Designing an antibody against a muconolactone isomerase domain

How can an antibody grip a surface that mixes exposed nonpolar side chains with many acidic ones? Covering nonpolar groups generally helps, but burying a carboxylate is costly unless a partner replaces its water. This is the problem posed by a largely helical site on the muconolactone isomerase domain-containing protein of Candidatus Methanomassiliicoccus intestinalis. All structures and binding effects here are predicted by computation, not measured in a laboratory.

Target sequence: MKFLALMKINNDGIGNNDEENRKILTEKIIPGLKILESWEADGKLEGGLFHGQRSAVLIVEAESLDELDGMMETLHLNGAFDADIIELQPISDALAKDEEVLKTLDSSDA

Starting antibody Fv: VH: QVQLQQSGAELVRPGTSVKVSCKASGYTFTYFAYEWIKQRPGQGLEWIGVIEPILGNTNYNEKFRVKATLTADKSSSTAYMQLSSLTSDDSAVYFCARAPLHYWGQGTLVTVSA VL: DIVMTQAAPSVPVTPGESVSISCRSSKSLLRSGGDNYLFWFLQRPGQSPQVLIYRATKRASGVPDRFSGSGSGTAFTLRISRVEAEDVGVYYCMQKYDETKTFGSGTRLEIK

A model of the two together, with the target as the first chain:
């Protein structure tokens, strides 16, 4: 199954001065990006980060929501991002559903 | 299917160390962090810490920072917890779990006895 | 550390009735995304804990719909409707808001 992960910087990823920001980069941001890079190299996810802001859009292949939640928890351990997860259906499934709806509407006209 | 198989019960003497293993199967080991939980007989659950196996980063409950050392071996898909300087207070069942605690190992009983 | 309080150490129930188990946290568990980072676990005698509810309200896979979670911020409730014999055990709440996870002391469900 495919899932959309919308990742945004959270309070843990924002420091009040250069010293705090350096710590957040070295302890949270860069480690999280290294994890994402490893998973991308495996072909487990694709997508990228936005230019000019701390946000990412990822498409992740997972067998279940439990698997994906575990991956996001693991990433959160090493990163400063919150993720919103949206399950995606294949385009073919959406097409088949709407063709079925059309058949129902056509039968009602009879 | 996701499985976490822990090593067997340990009977050990005070002042020694013990290493508990947690072998993962049925999924890709490096996609998850591994958590460890202590439960003394008839008592509640205490979170010890977590390790992610790609970078080896850990986070410990401060109560256990000196007591426990977490490691992971990517090649064997196994997480480890070593407990040092054992005392009777360390006698407990120790669980490993895959983040976010949806899959748990069967537990490993550690008994510290003179 | 965030302290998790389960005020009732045990709760008796008659089979078929409903019961609620309470949990309070010393700090709000609500994150900016709108989720509360509160988990409920059941540990049956001699078994490993199993997750029932994650993020305060979401049932884990395979958990019957007679289990439901509610609450926000610092106060949370697990409701079990139509209690069955298999529901006997100790129920724990846990916060995952901080990097250090902490459990409540547990509430034992006893069938009368």
């Amino acid at each position: 199954m495919k899932f959309l992960a919308l990742m945004k910087i959270n309070n843990d990823g924002i420091g009040n001065n250069d010293e705090e920001n350096r710590k957040i980069l070295t302890e949270k941001i860069i480690p999280g990006l290294k994890i994402l890079e490893s998973w991308e190299a495996d072909g487990k996810l694709e997508g990228g980060l936005f230019h000019g802001q701390r946000s990412a859009v990822l498409i992740v292949e997972a067998e279940s929501l439990d698997e994906l939640d575990g991956m996001m928890e693991t990433l959160h351990l090493n990163g400063a991002f919150d993720a919103d997860i949206i399950e995606l259906q294949p385009i073919s499934d959406a097409l088949a559903k709407d063709e079925e709806v059309l058949k129902t509407l056509d039968s009602s006209d009879a | 299917q996701v499985q976490l198989q822990q090593s067997g019960a340990e009977l050990v003497r005070p002042g020694t160390s013990v290493k508990v293993s947690c072998k993962a199967s049925g999924y890709t080991f490096t996609y998850f962090a591994y958590e460890w939980i202590k439960q003394r007989p008839g008592q509640g659950l205490e979170w010890i810490g977590v390790i992610e196996p790609i970078l080896g980063n850990t986070n410990y409950n401060e109560k256990f920072r000196v007591k426990a050392t977490l490691t992971a071996d990517k090649s064997s898909s196994t997480a480890y917890m070593q407990l040092s300087s054992l005392t009777s207070d360390d006698s407990a069942v120790y669980f490993c779990a895959r983040a976010p605690l949806h899959y748990w190992g069967q537990g490993t009983l550690v008994t510290v006895s003179a | 550390d965030i302290v998790m309080t389960q005020a009732a150490p045990s709760v008796p129930v008659t089979p078929g009735e409903s019961v609620s188990i309470s949990c309070r946290s010393s700090k709000s568990l609500l994150r900016s995304g709108g989720d509360n980072y509160l988990f409920w676990f059941l540990q049956r005698p001699g078994q490993s804990p199993q997750v029932l509810i994650y993020r305060a309200t979401k049932r884990a896979s395979g958990v019957p719909d007679r289990f439901s979670g509610s609450g926000s911020g610092t106060a949370f409730t697990l409701r079990i409707s139509r209690v069955e014999a298999e529901d006997v055990g100790v129920y724990y709440c846990m916060q995952k808001y901080d990097e250090t996870k902490t459990f409540g002391s547990g509430t034992r469900l006893e069938i009368k």

H: and L: mark the antibody's heavy and light chains, and unprefixed residues belong to the target. Numbering is sequential along each chain. Each candidate makes one or more swaps in the template, the best design so far.

1. Problem: H:Ala33, in the CDR-H1 loop, rests against Thr74 and hydrogen-bonds to it through the backbone. What does H:Ala33Leu do? Solution: The swap is computed to be neutral, and the template stays. Leucine touches Glu73, Thr74 and Leu77 but lacks the hydrogen bond, so the gain and loss may cancel.

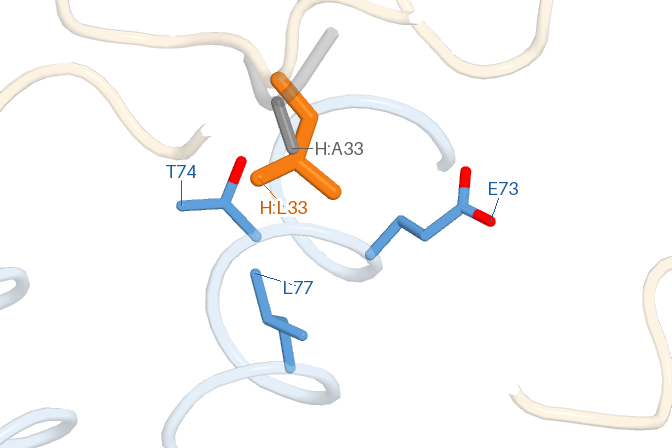
H:Ala33Leu with Glu73, Thr74 and Leu77, showing the old side chain in gray, the new in orange and target residues in blue. Throughout, dashed lines are the polar contacts of just the one model drawn; the description keeps to bonds found in a majority of the models.

2. Problem: H:Phe32 lies against Glu67, Gly70 and Met71, H:Val50 meets Leu77, and H:Asn57 grazes Pro31. How do H:Phe32Leu, H:Val50Pro and H:Asn57Ile fare together? Solution: Predicted binding is about the same, so none is kept. Leucine and proline retain the old partners, isoleucine meets Asn78, and H:Pro100 reaches Asp66. Loss of the salt bridge from L:Arg31 to Asp12 may offset these additions.

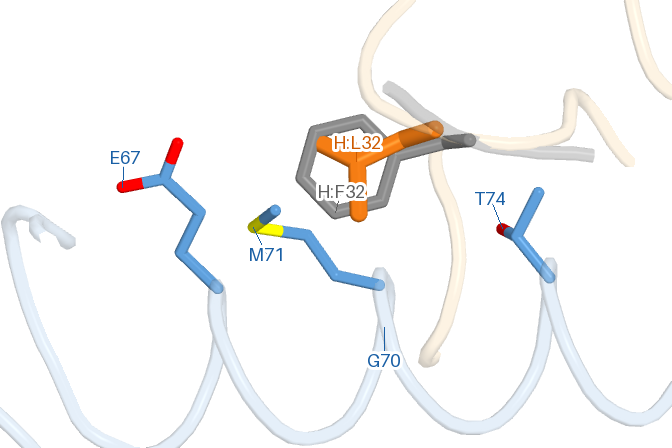
H:Phe32Leu with Glu67, Gly70, Met71 and Thr74.

3. Problem: What if H:Phe32Pro alone replaces the ring covering Glu67, Gly70 and Met71? Solution: This candidate is expected to be a much weaker binder and is dropped. Its placement on the target is too uncertain to assign contacts. Proline restricts the backbone and lacks an amide hydrogen, so it may distort the loop.

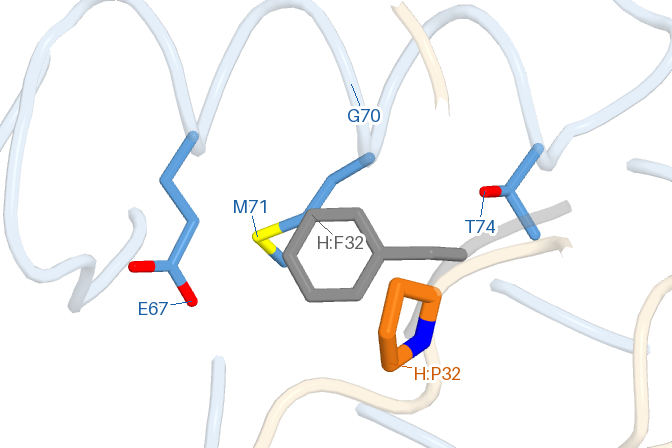
H:Phe32Pro with Glu67, Gly70, Met71 and Thr74.

4. Problem: H:Arg98, in CDR-H3, only brushes Glu67. What follows from H:Arg98His? Solution: Computed binding hardly moves, and arginine stays. Histidine has no lasting partner, and H:Phe32 loses touch with Met71. The arginine's charge apparently contributes little from this position.

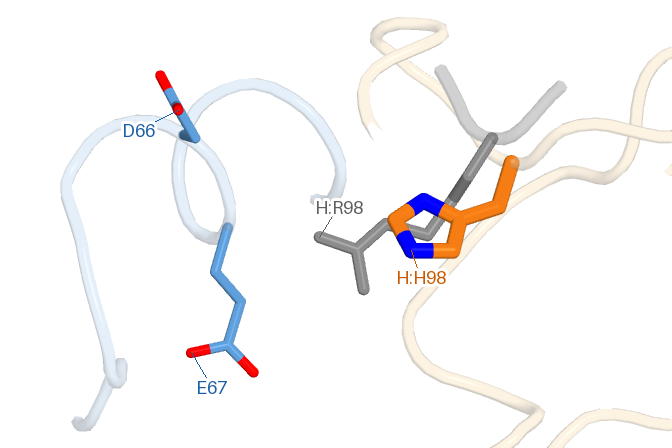
H:Arg98His with Asp66 and Glu67.

5. Problem: H:Asn57, in CDR-H2, just reaches Pro31. How does H:Asn57Gln fare? Solution: The swap is computed to be favorable and enters the template. Glutamine settles against Pro31, probably because its extra methylene lets it reach the nonpolar ring while keeping a polar tip.

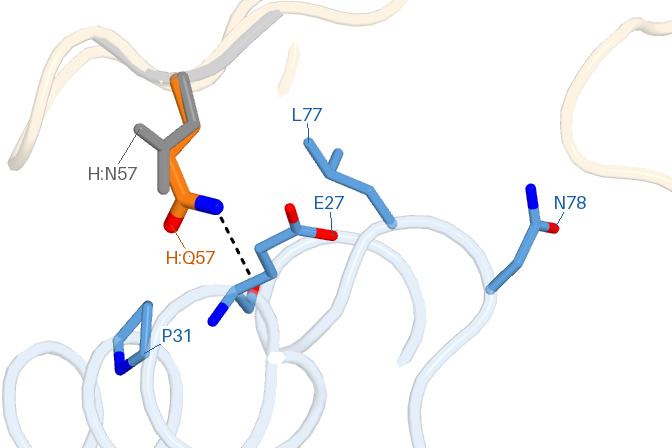
H:Asn57Gln with Glu27, Pro31, Leu77 and Asn78.

6. Problem: H:Tyr31 now contacts Trp39, Asp42 and Lys44, hydrogen-bonding to Asp42. H:Pro100 meets Asp69 and Gly70, and framework residue L:Tyr54 meets Leu65. What comes of H:Tyr31Asn, H:Pro100Phe and L:Tyr54Ile? Solution: A weaker binder is expected, so the template stands. Asparagine touches Lys44 and Met71, phenylalanine meets Asp69 and Glu73 with a backbone hydrogen bond to the latter, and isoleucine skims Asp66 and Asp69. The tyrosines' lost contacts may be responsible, though no swap is isolated.

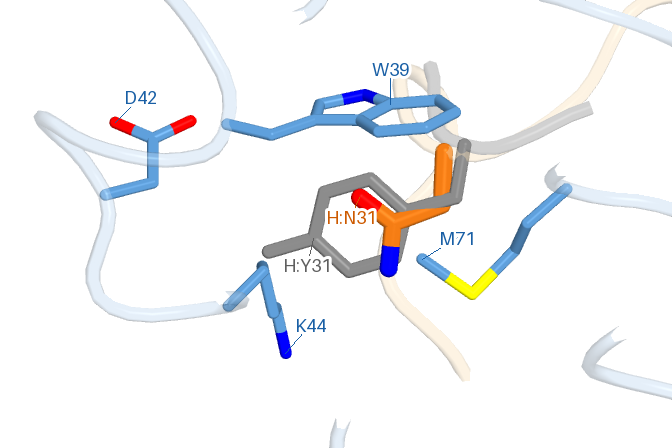
H:Tyr31Asn with Trp39, Asp42, Lys44 and Met71.

7. Problem: H:His102 touches and hydrogen-bonds to Asp66, while L:Gly33 and L:Tyr37 in CDR-L1 have no regular partners. What do H:His102Tyr, L:Gly33Asn and L:Tyr37Trp do? Solution: The candidate is expected to be a stronger binder, and all three swaps carry forward. Tyrosine stays against Asp66 and hydrogen-bonds to Asp69, while asparagine grazes Ala83 and tryptophan grazes Asn78. A far-reaching hydroxyl plausibly suits this acidic patch, but the credit belongs to the group.

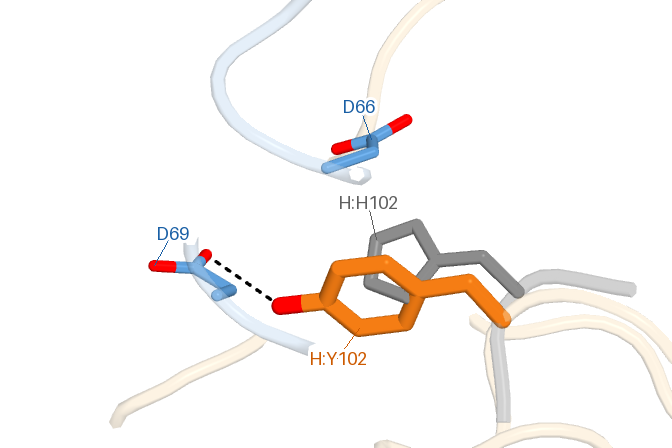
H:His102Tyr with Asp66 and Asp69.

8. Problem: H:Tyr31 sits against Trp39, Asp42 and Lys44, hydrogen-bonded to Asp42. What is the effect of H:Tyr31Glu? Solution: It is computed to be strongly unfavorable and is discarded. Glutamate forms a salt bridge with Lys44 but leaves Trp39 and Asp42. Elsewhere, L:Tyr54 gains a hydrogen bond to Asp66, and H:Tyr102 loses its bond to Asp69. The ion pair probably cannot repay removing the ring and bringing negative charge near Asp42.

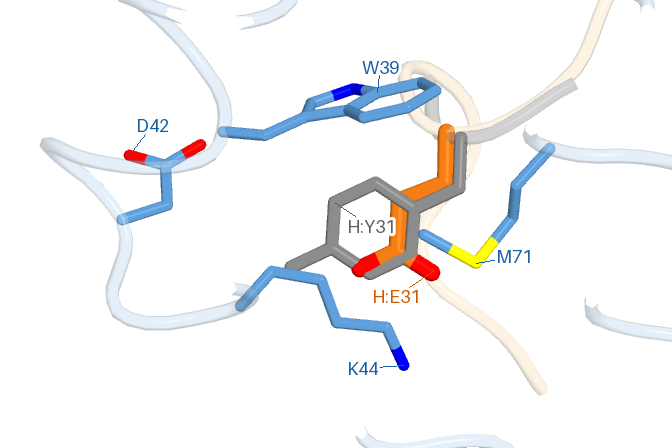
H:Tyr31Glu with Trp39, Asp42, Lys44 and Met71.

9. Problem: How does H:Tyr31Phe fare at the same position, where tyrosine touches Trp39 and Lys44 and hydrogen-bonds to Asp42? Solution: Phenylalanine is expected to give a weaker binder, so tyrosine remains. The ring keeps the same neighbors, but the hydrogen bond disappears. Since only the hydroxyl is removed, that bond likely matters in its own right.

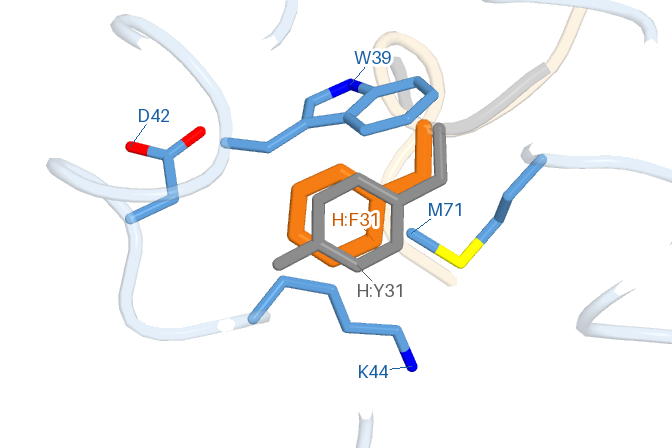
H:Tyr31Phe with Trp39, Asp42, Lys44 and Met71.

10. Problem: H:Pro100, in CDR-H3, lies along Asp69, Gly70 and Glu73. What happens with H:Pro100Gly? Solution: Computed to be favorable, this swap joins the template. Glycine trades those contacts for a backbone hydrogen bond to Glu73, and H:Ala99 comes against Gly70. Its flexibility and free amide hydrogen probably let the loop fit the helix more closely.

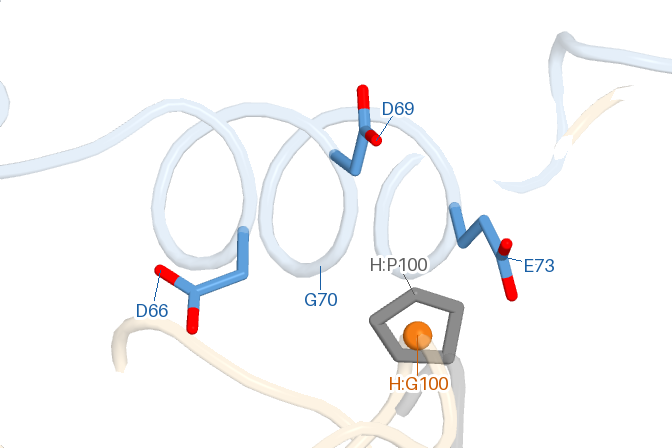
H:Pro100Gly with Asp66, Asp69, Gly70 and Glu73.

11. Problem: H:Gln57 rests on Pro31, while L:Lys58 and L:Asp98 make no consistent contact. What results from H:Gln57Asn, L:Lys58Asn and L:Asp98Glu? Solution: The set is computed to be neutral and is not adopted. H:Asn57 only brushes Pro31, the light-chain positions stay unengaged, and H:Ile54 leaves Trp39. The contacts do not explain why reversing the earlier glutamine swap has no clear cost in this company.

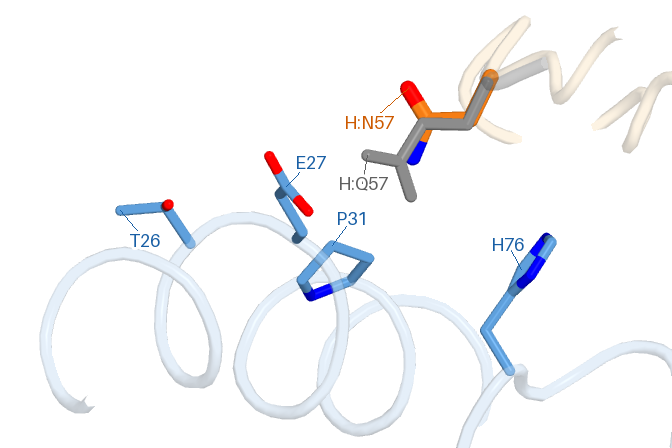
H:Gln57Asn with Thr26, Glu27, Pro31 and His76.

12. Problem: H:Phe32 covers Glu67, Gly70 and Met71, H:Tyr102 touches Asp66 and bonds to Asp69, and H:Tyr103 skims Asp66. How do H:Phe32Ser, H:Tyr102Met and H:Tyr103Asp fare? Solution: Together they are computed to be unfavorable, and none is kept. Serine merely grazes Gly70 and Thr74, methionine retains only Asp66, and aspartate has no partner. Despite added contacts elsewhere, the links from H:Gly100 to Glu73, L:Arg31 to Asp12 and L:Asn33 to Asp82 vanish. Lost aromatic surface and extra negative charge may both contribute.

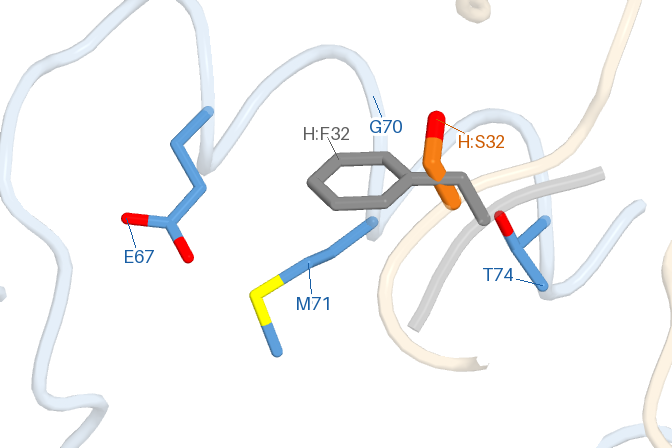
H:Phe32Ser with Glu67, Gly70, Met71 and Thr74.

13. Problem: L:Leu30, in CDR-L1, has no persistent contact with the target. What does L:Leu30Val do? Solution: Similar binding is expected, leaving the template as it is. Valine is also unengaged, which probably explains the result, although H:Gln57 gains contact with Leu77 and a hydrogen bond to the Glu27 backbone.

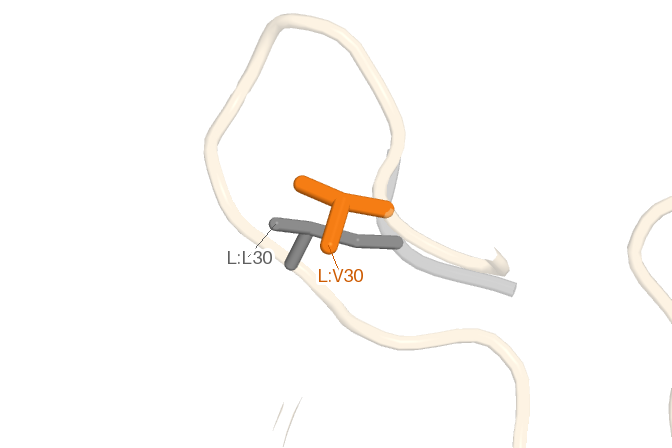
L:Leu30Val, with no target residue near enough to draw.

14. Problem: H:Glu52 leans on Ile35, H:Tyr103 brushes Asp66, and L:Arg31 forms a salt bridge with Asp12. What follows from H:Glu52Thr, H:Tyr103Gly and L:Arg31Thr? Solution: The expected result is a weaker binder, which is set aside. H:Thr52 only skims Ile35, Thr74 and Asn78, and the other new residues lack partners. H:Thr30 loses its hydrogen bond to Trp39, and H:Ile54 leaves Ser38 and Trp39. Either the missing salt bridge or the looser heavy-chain fit could be responsible.

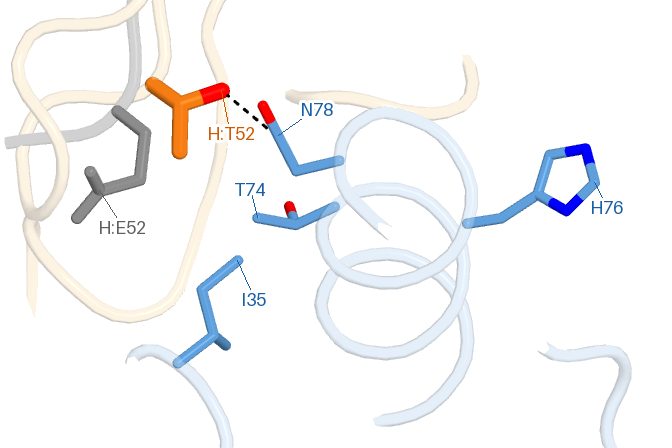
H:Glu52Thr with Ile35, Thr74, His76 and Asn78.

15. Problem: H:Phe32 contacts Glu67, Gly70 and Met71, H:Ala99 also meets Gly70, and L:Asn33 touches Asp82. What do H:Phe32Leu, H:Ala99Ile and L:Asn33Gln do? Solution: The combination is computed to be strongly unfavorable and is dropped. Leucine keeps only Met71, isoleucine meets Asp66 and Gly70, and glutamine retains Asp82. H:Tyr31 loses Asp42 altogether, and H:Gly100 loses its bond to Glu73. Leucine is tolerated in candidate 2, so crowding by isoleucine is a plausible but unproven cause.

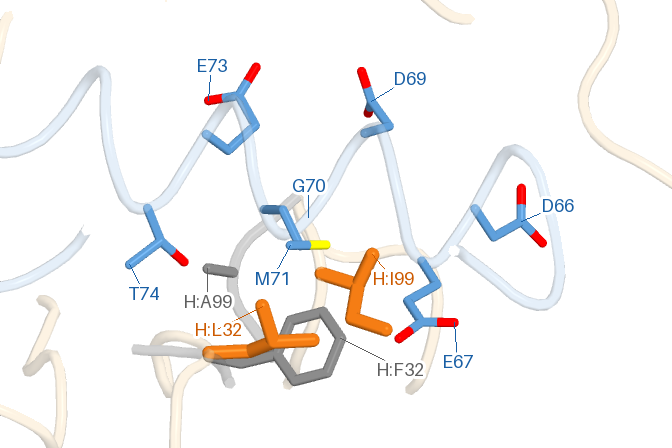
H:Phe32Leu and H:Ala99Ile with Asp66, Glu67, Gly70, Met71 and Glu73.

16. Problem: L:Lys58, in CDR-L2, has no regular target partner. How does L:Lys58Asn fare alone? Solution: Predicted binding is essentially unchanged, and lysine stays. Asparagine finds no partner either, so the position is probably too distant for its charge to matter.

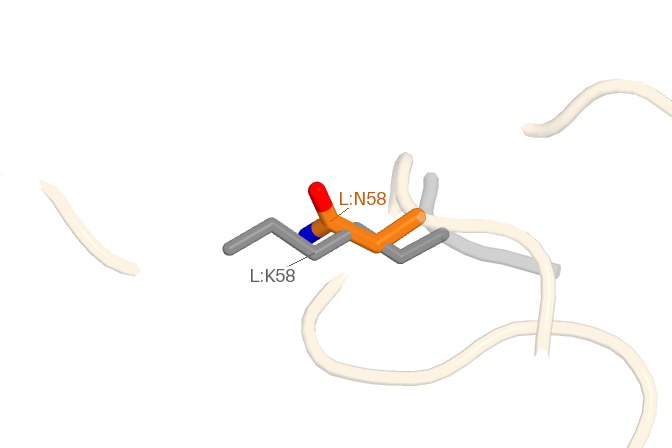
L:Lys58Asn, with no target residue near enough to draw.

17. Problem: H:Tyr31 engages Trp39, Asp42 and Lys44, H:Phe32 covers Glu67, Gly70 and Met71, and L:Lys101 now just grazes Glu73. What comes of H:Tyr31Ile, H:Phe32Tyr and L:Lys101Thr? Solution: A much weaker binder is expected, so the template holds. Isoleucine touches Trp39, Lys44 and Met71 but misses Asp42. The new tyrosine keeps Gly70 and Met71 and hydrogen-bonds to the Glu67 backbone, while threonine is unengaged. H:Thr28 gains a hydrogen bond to Lys44, and L:Arg31 switches from Asp12 to Asp82. Losing the Asp42 bond likely contributes, as in candidate 9, but the other swaps may share the cost.

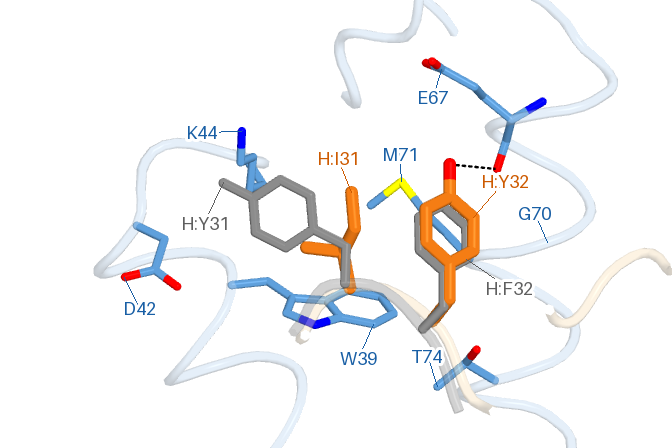
H:Tyr31Ile and H:Phe32Tyr with Trp39, Asp42, Lys44, Glu67, Gly70 and Met71.

18. Problem: H:Ala33 touches and bonds to Thr74, H:Tyr102 engages Asp66 and Asp69, and L:Tyr54 meets Leu65. How do H:Ala33Ile, H:Tyr102Leu and L:Tyr54Val fare? Solution: These swaps are computed to be unfavorable and are not kept. Isoleucine preserves the Thr74 interactions and adds Glu73, but leucine holds only Asp66 and valine misses Leu65. H:Ile54 shifts from Trp39 to Ile35, and the salt bridge from L:Glu99 to Lys28 breaks. These losses seem to outweigh new backbone hydrogen bonds from H:Tyr31 to Thr74 and L:Ser61 to Asp66.

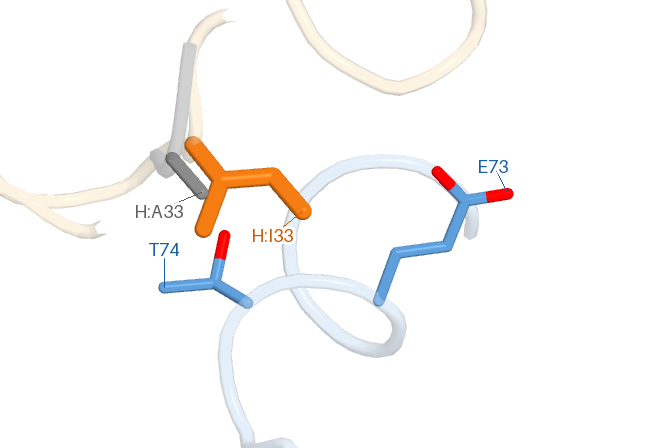
H:Ala33Ile with Glu73 and Thr74.

The best design overall is candidate 10, carrying H:Asn57Gln, H:Pro100Gly, H:His102Tyr, L:Gly33Asn and L:Tyr37Trp. It is expected to be a much stronger binder than the starting antibody, and its interface is predicted with confidence.

Final sequence: VH: QVQLQQSGAELVRPGTSVKVSCKASGYTFTYFAYEWIKQRPGQGLEWIGVIEPILGQTNYNEKFRVKATLTADKSSSTAYMQLSSLTSDDSAVYFCARAGLYYWGQGTLVTVSA VL: DIVMTQAAPSVPVTPGESVSISCRSSKSLLRSNGDNWLFWFLQRPGQSPQVLIYRATKRASGVPDRFSGSGSGTAFTLRISRVEAEDVGVYYCMQKYDETKTFGSGTRLEIK

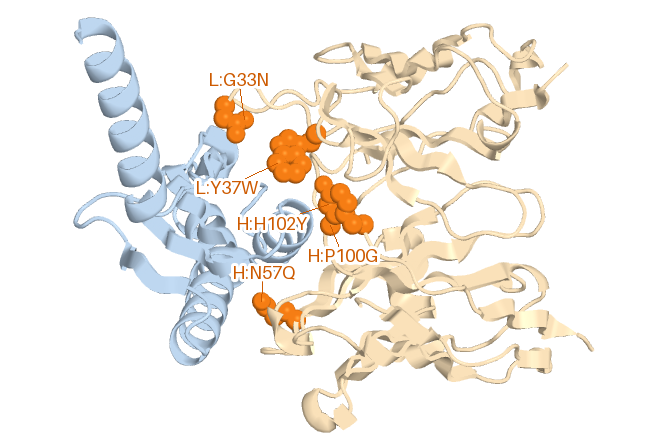
The final complex, with the target pale blue, the antibody pale orange and side chains that differ from the start as orange spheres.

What does this target want from a binder? The predictions favor an aromatic anchor in CDR-H1. H:Tyr31 offers a ring to Trp39 and a hydroxyl to Asp42, and every candidate replacing it is expected to bind more weakly. Beside it, H:Phe32 supplies nonpolar bulk over Gly70 and Met71, with leucine tolerated in one combination. Backbone hydrogen bonds from H:Thr30 and H:Ala33 flank this pair.

Along the acidic helix, the predictions favor small residues at H:Ala99 and H:Gly100, letting the backbone reach Glu73, and a long hydrogen-bond donor at H:Tyr102 for Asp69. Of these, only the glycine is tested alone. In CDR-H2, glutamine's reach is favored at H:Gln57, while H:Glu52, H:Ile54 and L:Leu30's heavy-chain counterpart in size, H:Leu55, cover the helix from Pro31 to Trp39. The light chain supplies modelled salt bridges, pairing L:Arg31 with Asp12, L:Arg55 with Asp69, L:Lys96 with Glu73 and L:Glu99 with Lys28.

The predictions argue most clearly against glutamate in place of H:Tyr31 and proline in place of H:Phe32, and more tentatively against enlarging H:Ala99 or giving up the salt bridges. Single swaps at positions without a target partner leave computed binding about where it was.